The starting design was a helical minibinder of 78 residues, set against an HxlR family transcriptional regulator from Dyadobacter.

Target sequence: MPEADDLKYLRDTLHVMSGKWKLPIMLALSQGNLRFNQIKKYIPGITSRTLTRELRELEMNKIIIRKPHPEGFVGMEYEVTDYCRSFDPVISSMIEWGKRHRQAI

Starting binder sequence: SEEEKERREVLEEVKSILKRLKSIKKEISGSDEETKKKLKKRAFDLIVEANQMIEETEDADLKSLYQEIKSVYNSIAN

Predicted complex (target, then binder):
């Protein structure tokens, strides 16, 4: 049986990672898509306006960081923080569950 | 039609960025040093957003707007 604190912690996680774009963005980054246009191409259907907003939110919550790209006027790369790398197993479990779900239906 | 819709949305966002940068330029000249630092930080975030939206564009209107954006930003950063 989940304890009362378990629900609070689950809600805290969902608050940070909620929406249909944040987990796909983190997956894109984990696959080496570190620049804006690379991330956008990895995620079909996301607009530039939406990706800009989502990256800002992830940065504000310290899930990702921006760092300068050595080339270009104001080129940027995005990286997952060490804290957010601890979320990779959760994403992997979600993917594995999704594969099993698709096979069952 | 969906490509045209995305182009229009990007164009409007980039125009909005330029407008905000011009507003920062006007405000910064009369500001104390702490406020100048905050305004320069905000201007940097705006130029990064503009660059990301138009970095690989072939659109002449967006390229022209981006050159103006860079000019205004450089006057703020210096």
């Amino acid at each position: 049986m989940p304890e009362a604190d378990d629900l609070k912690y689950l809600r805290d996680t969902l608050h940070v990672m909620s929406g249909k774009w944040k987990l796909p963005i983190m997956l894109a980054l984990s696959q080496g898509n570190l620049r804006f246009n690379q991330i956008k191409k990895y995620i079909p259907g996301i607009t530039s306006r939406t990706l800009t907003r989502e990256l800002r939110e992830l940065e504000m919550n310290k899930i990702i960081i921006r760092k300068p790209h050595p080339e270009g006027f104001v080129g940027m790369e995005y990286e997952v923080t060490d804290y957010c790398r601890s979320f990779d197993p959760v994403i992997s479990s979600m993917i594995e569950w999704g594969k099993r779900h698709r096979q069952a239906i | 039609s969906e490509e045209e819709k995305e182009r229009r949305e990007v164009l409007e966002e980039v125009k909005s960025i330029l407008k905000r940068l011009k507003s920062i330029k006007k405000e910064i000249s009369g500001s104390d040093e702490e406020t100048k630092k905050k305004l320069k930080k905000r201007a940097f975030d705006l130029i990064v957003e503009a660059n990301q939206m138009i970095e690989e564009t072939e659109d002449a209107d967006l390229k022209s707007l981006y050159q103006e954006i860079k000019s205004v930003y450089n006057s703020i950063a210096n």

The structures and effects on binding described here are presumably sensible guesses from a structure prediction model, and none was measured.

The binder rested mainly on its second helix. There F44, I47, V48 and N51 lay against a target loop bearing F73, V74 and M76, while D45 and E49 formed salt bridges with target R66 and R56, respectively. Binder Q52 hydrogen bonded to target Y78, and E6 reached from the first helix to target K40 and S48.

The first mutant, N51F, replaced a second-helix asparagine that touched target V74. The predicted stability of the complex hardly changed, and the starting design was kept. The new ring lay against target F73, binder E6 switched to target R49, and binder F44 lost target M76. These gains and losses may have cancelled.

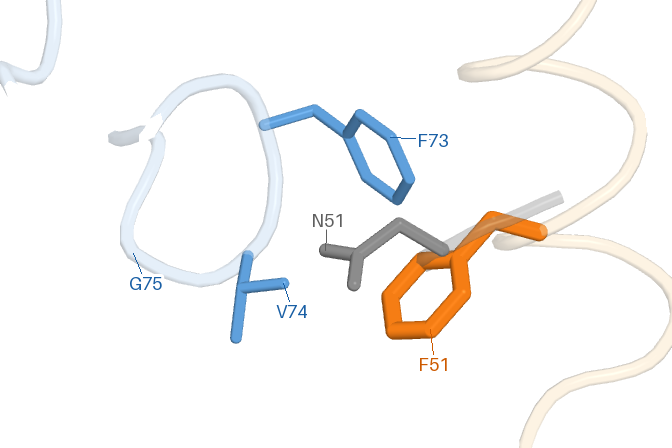
N51F beside target F73, V74 and G75, with the old side chain gray, the new one orange and target residues blue. These views use one predicted model apiece and draw its polar contacts as dashes; only those that persist from model to model count as bonds in the text.

E49M changed the second-helix glutamate that touched target T52 and paired with R56. It was predicted to stabilize the complex, and this mutant became the best design so far. Methionine kept the T52 contact without the salt bridge, and the binder shifted, bringing E6 to target T47 and R49, and E9 to R49. A flexible nonpolar chain may suit the methyl group of T52, though the gain could also have come from the new pose.

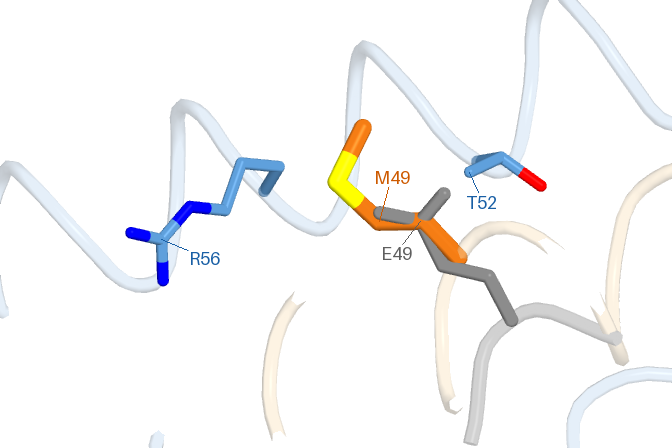
E49M shown with target T52 and R56.

With E49M in place, I47V trimmed a second-helix isoleucine that rested on target F73. The complex was predicted to be less stable. Valine touched both F73 and V74, but binder E6 slipped from target T47 and R49 back to K40 and S48. Removing a methyl group may thus have reseated the binder at the first helix's expense.

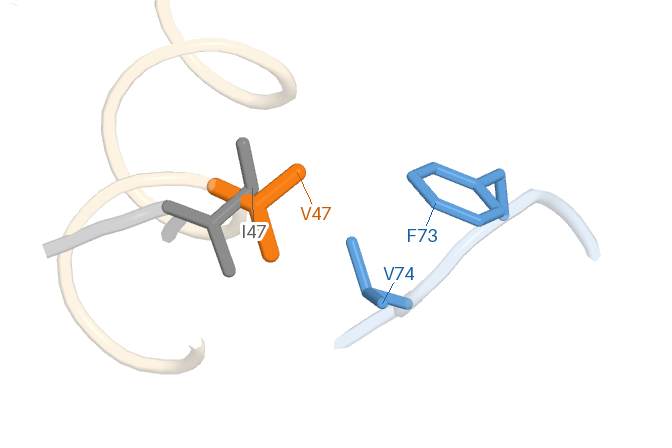
I47V next to target F73 and V74.

M49L exchanged the new methionine, which lay against target T52, for leucine. This was predicted to destabilize the complex greatly. The binder could no longer be placed reliably. Since unbranched glutamate and methionine had both been accommodated, leucine's branched shape was a plausible cause.

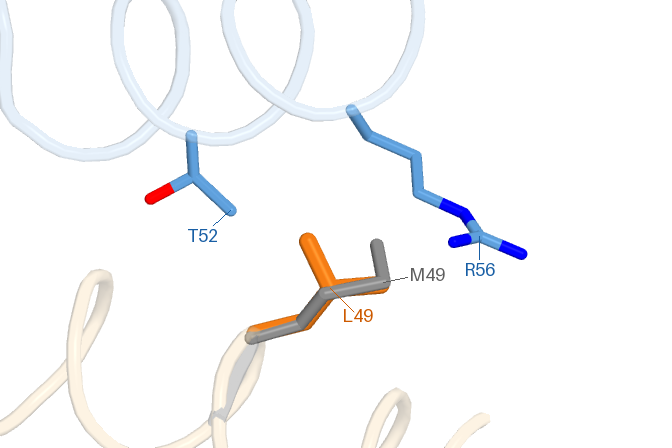
M49L laid onto the earlier design's pose, with target T52 and R56.

I47Y put a tyrosine where the binder's isoleucine met target F73. A large destabilization was predicted, and no dependable arrangement of the two proteins emerged. Aromatic rings often pack well together, but this spot may have lacked room for one.

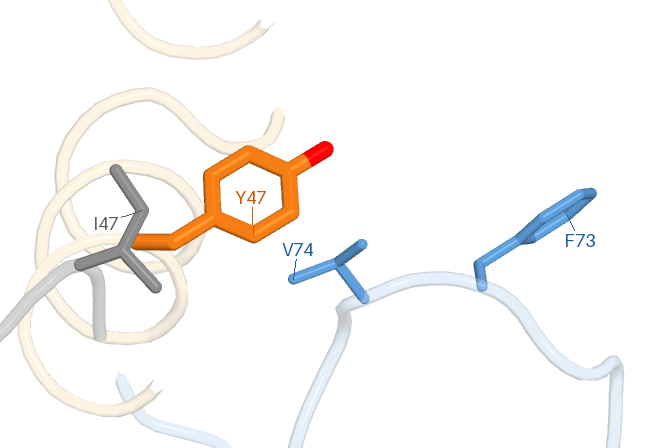
I47Y shown with target F73 and V74.

Next came N51R, at an asparagine that by now leaned on target F73. The predicted complex was much less stable, with a pose too uncertain to read for contacts. A long, charged side chain may have been a poor neighbor for this nonpolar loop.

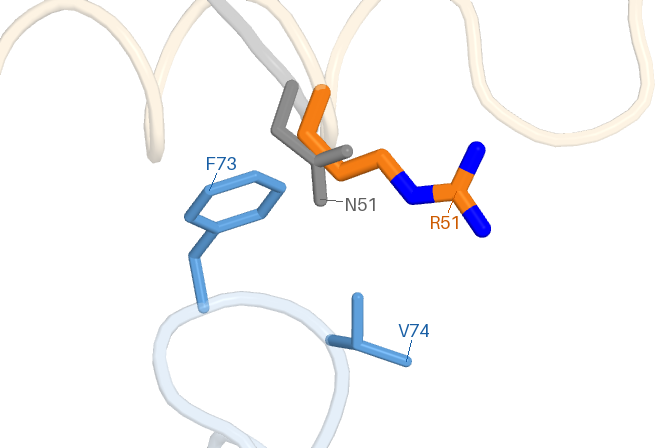
N51R beside target F73 and V74.

On the first helix, E6A removed the glutamate that hydrogen bonded to target T47 and formed a salt bridge with R49. The mutation was predicted to destabilize the complex severely. Alanine made no lasting contact, binder E9 and E13 lost their packing against R49, and binder D45 lost its packing against target R56. Such widespread losses suggest that E6 anchored more than its own corner of the interface.

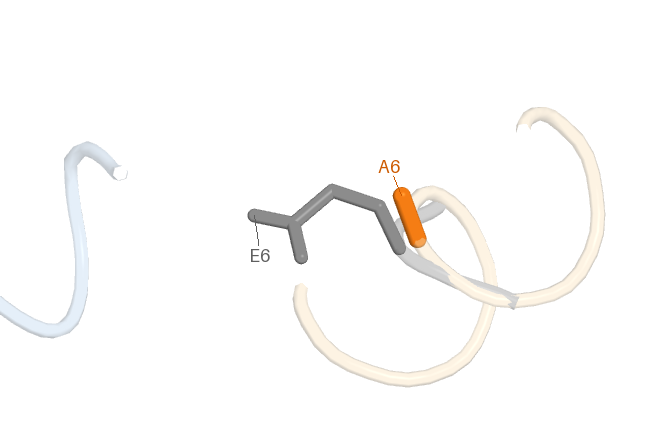
E6A with the old binder laid onto the new pose and no target residue near enough to draw.

I47R offered target F73 an arginine in place of the isoleucine it had touched. Predicted stability fell sharply, and the binder found no convincing position. Together with valine and tyrosine, this suggested a preference for a nonpolar side chain of about isoleucine's size.

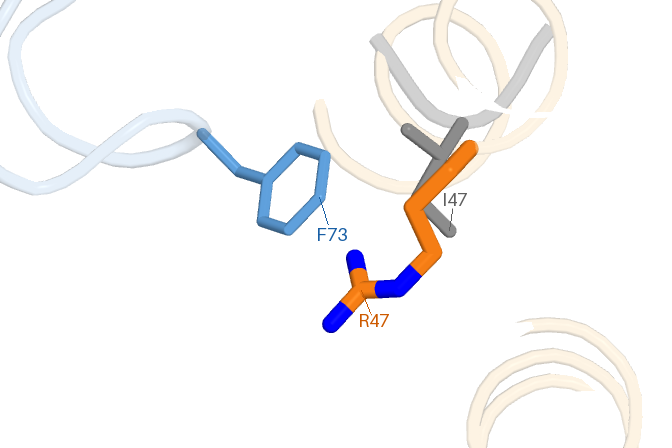
I47R shown with target F73.

M53L altered a second-helix methionine that lay across target R49 and T52. The prediction was essentially unchanged, so methionine stayed. Leucine kept R49 but lost T52, which implies that this particular contact with T52 contributed little.

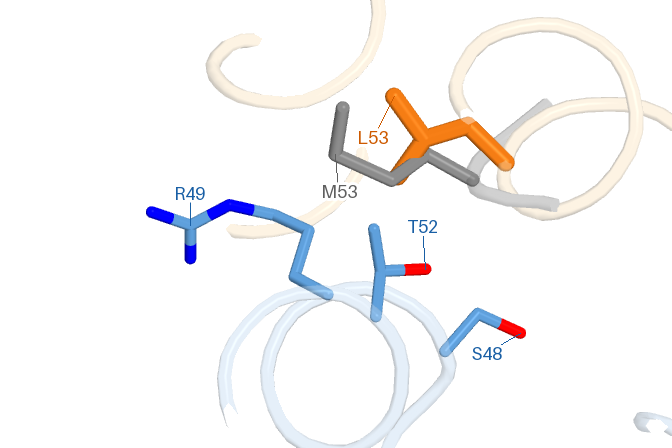
M53L near target S48, R49 and T52.

F44D swapped in aspartate for a second-helix ring nestled among target R66, G72, F73 and M76. It was predicted to destabilize the complex. Aspartate only grazed R66 and F73, and binder N51 lost its contact with F73 too. A negative charge near an arginine apparently could not replace the ring's broad packing surface.

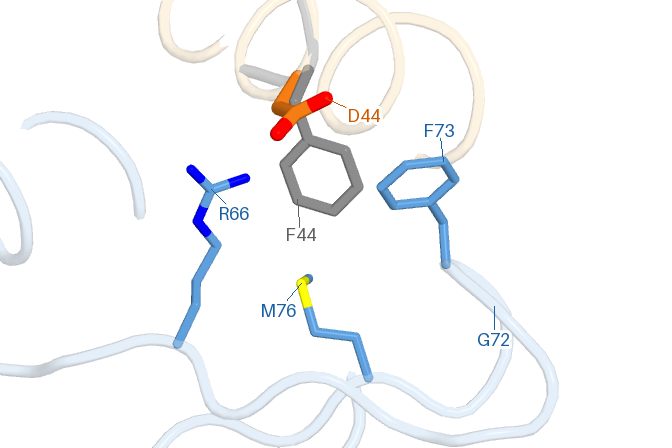
F44D among target R66, G72, F73 and M76.

N51L placed leucine at the asparagine bordering target F73. The mutation was predicted to be strongly destabilizing and left no trustworthy pose. The contacts do not explain this. Neither bulk nor loss of polarity is a sufficient answer, because phenylalanine had been tolerated here, although that was before E49M shifted the binder.

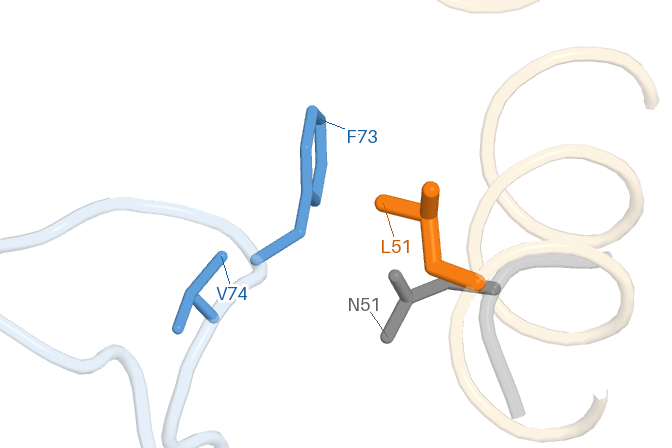
N51L alongside target F73 and V74.

Q52K replaced the second-helix glutamine that sat against target F36 and hydrogen bonded to Y78. A major loss of stability was predicted, and the binder's placement became uncertain. Glutamine's amide can both donate and accept hydrogen bonds, whereas charged lysine only donates, so it probably suited this aromatic patch less well.

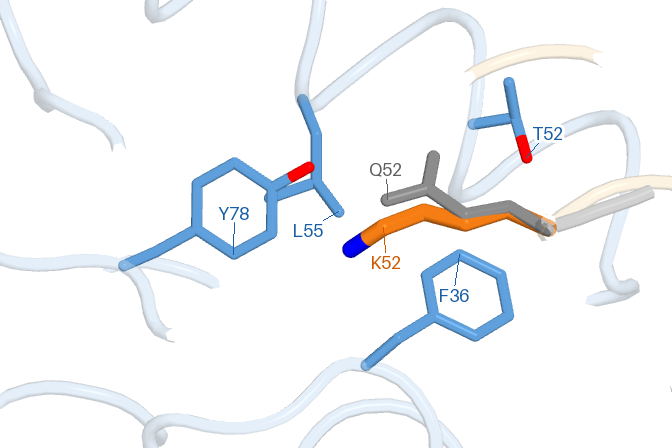
Q52K laid onto the earlier design's pose, with target F36, T52, L55 and Y78.

V10T exchanged a methyl group for a hydroxyl on a first-helix valine that packed against target R49. It was predicted to stabilize the complex, making E49M+V10T the best design so far. Threonine only brushed R49, and binder F44 lost its contact with target M76, so the contacts offer no clear explanation. Perhaps a more polar residue sat more comfortably among the surrounding charges.

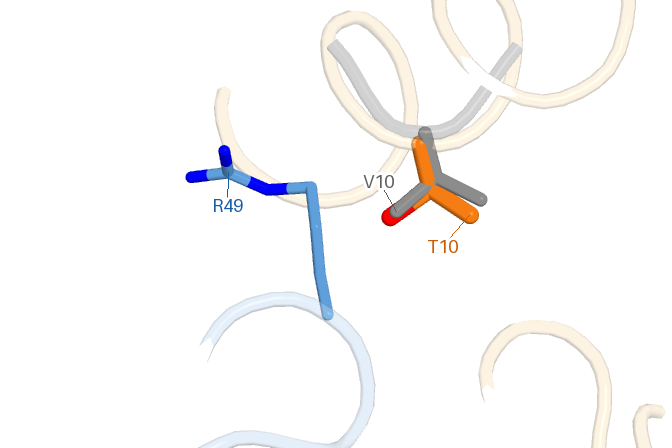
V10T next to target R49.

E13D shortened a first-helix glutamate that formed salt bridges with target R49 and R53. Predicted stability stayed about level, and the mutation was not carried forward. Aspartate kept both bridges, while the binder's second helix traded some packing at target G72 and F73 for V74 and M76. Charge seemed to matter more than reach here.

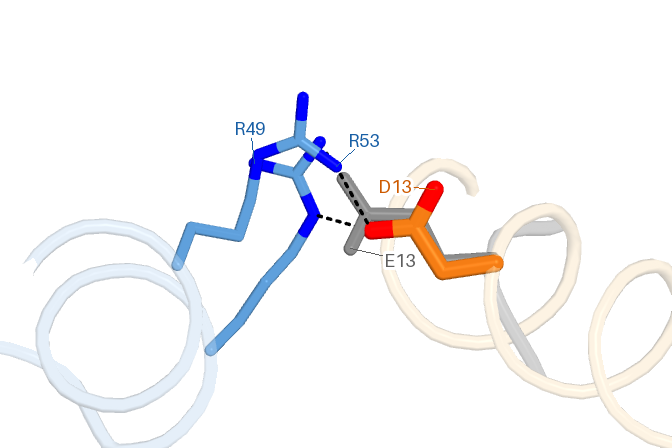
E13D shown with target R49 and R53.

In the binder loop after the second helix, E55S replaced a glutamate that had paired with target R35 at the start but now only skimmed F36 and N37. The complex was predicted to gain stability, and E49M+V10T+E55S became the best design so far. Serine made no persistent contact, so no new interaction accounted for the gain. It may have helped to remove a charge that lacked a firm partner at the edge of the interface.

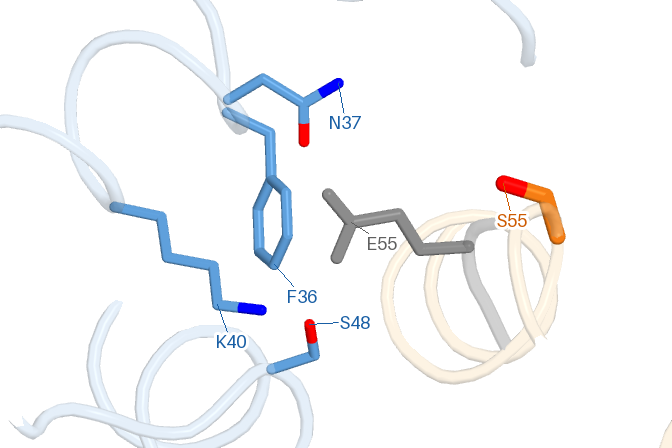
E55S near target F36, N37, K40 and S48.

D45Q put a neutral amide in place of the second-helix aspartate that bridged target R56 and R66. This was predicted to destabilize the complex. Glutamine made only glancing contact with those arginines, and the lost charge pairing was the likely cost.

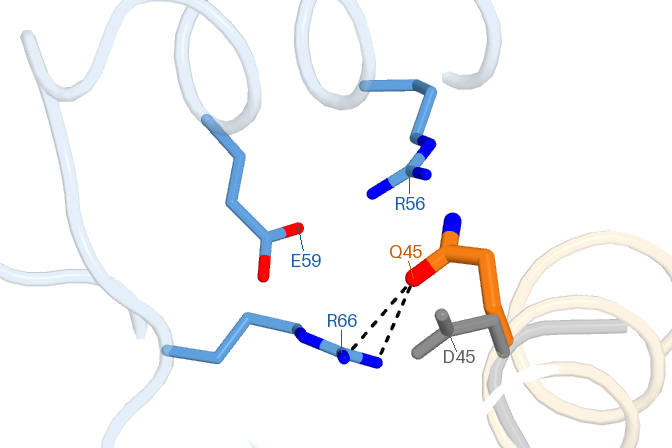
D45Q beside target R56, E59 and R66.

E9A cut back a first-helix glutamate that both packed against target R49 and formed a salt bridge with it. The predicted effect was negligible, and glutamate was retained. Alanine still touched R49 without the bridge. Binder E6 and E13 also paired with that arginine, which may have made the charge of E9 dispensable.

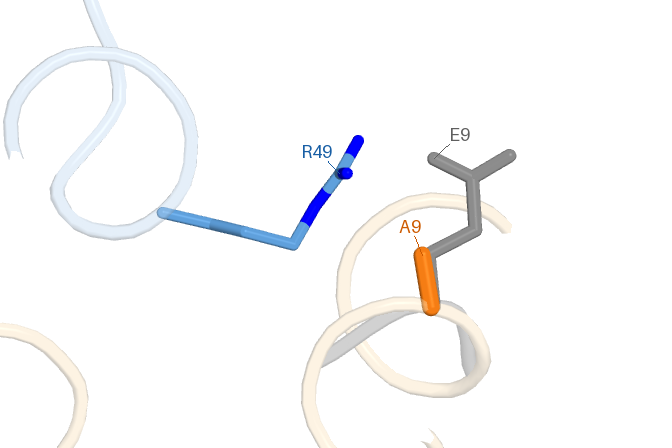
E9A shown with target R49.

The best design overall was E49M+V10T+E55S. It had a confidently modelled interface and was predicted to form a far more stable complex than the starting design.

Final binder sequence: SEEEKERRETLEEVKSILKRLKSIKKEISGSDEETKKKLKKRAFDLIVMANQMISETEDADLKSLYQEIKSVYNSIAN

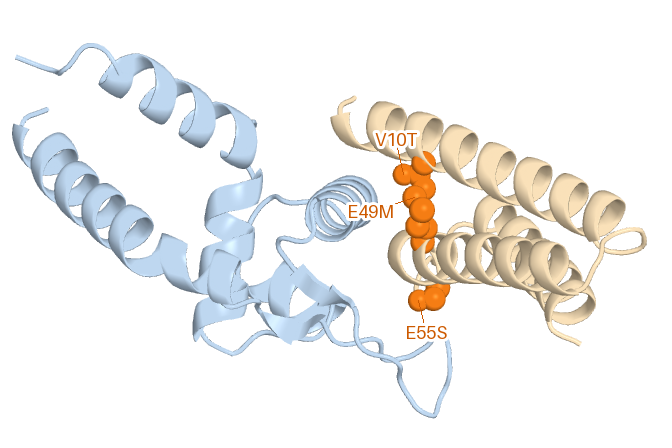
The whole final complex, with the target pale blue, the binder pale orange and the side chains that differ from the start as orange spheres.

For this target, the predictions favored a binder that met the arginines with acidic side chains and the loop around F73 with closely fitting nonpolar ones. The acids that mattered most clearly were binder E6, against target T47 and R49, and D45, between target R56 and R66. Binder position 13 accepted either acid, and position 9 could do without its charge. Along the second helix, the predictions preferred a broad ring at 44, isoleucine at 47, flexible methionine at 49 against target T52, and glutamine at 52 to hydrogen bond with target Y78. Asparagine was the safest choice at 51, while small polar residues were favored at 10 and 55 despite making little contact.

The changes to avoid, by the same predictions, were stripping the acid from binder position 6 or 45, introducing aspartate at 44 or a positive charge at 47, 51 or 52, resizing the side chain at 47, and placing leucine at 49 or 51. A salt bridge alone was a poor guide to a residue's worth, since replacing E6 was predicted to cost a great deal, replacing E9 almost nothing, and exchanging E49 for methionine to help.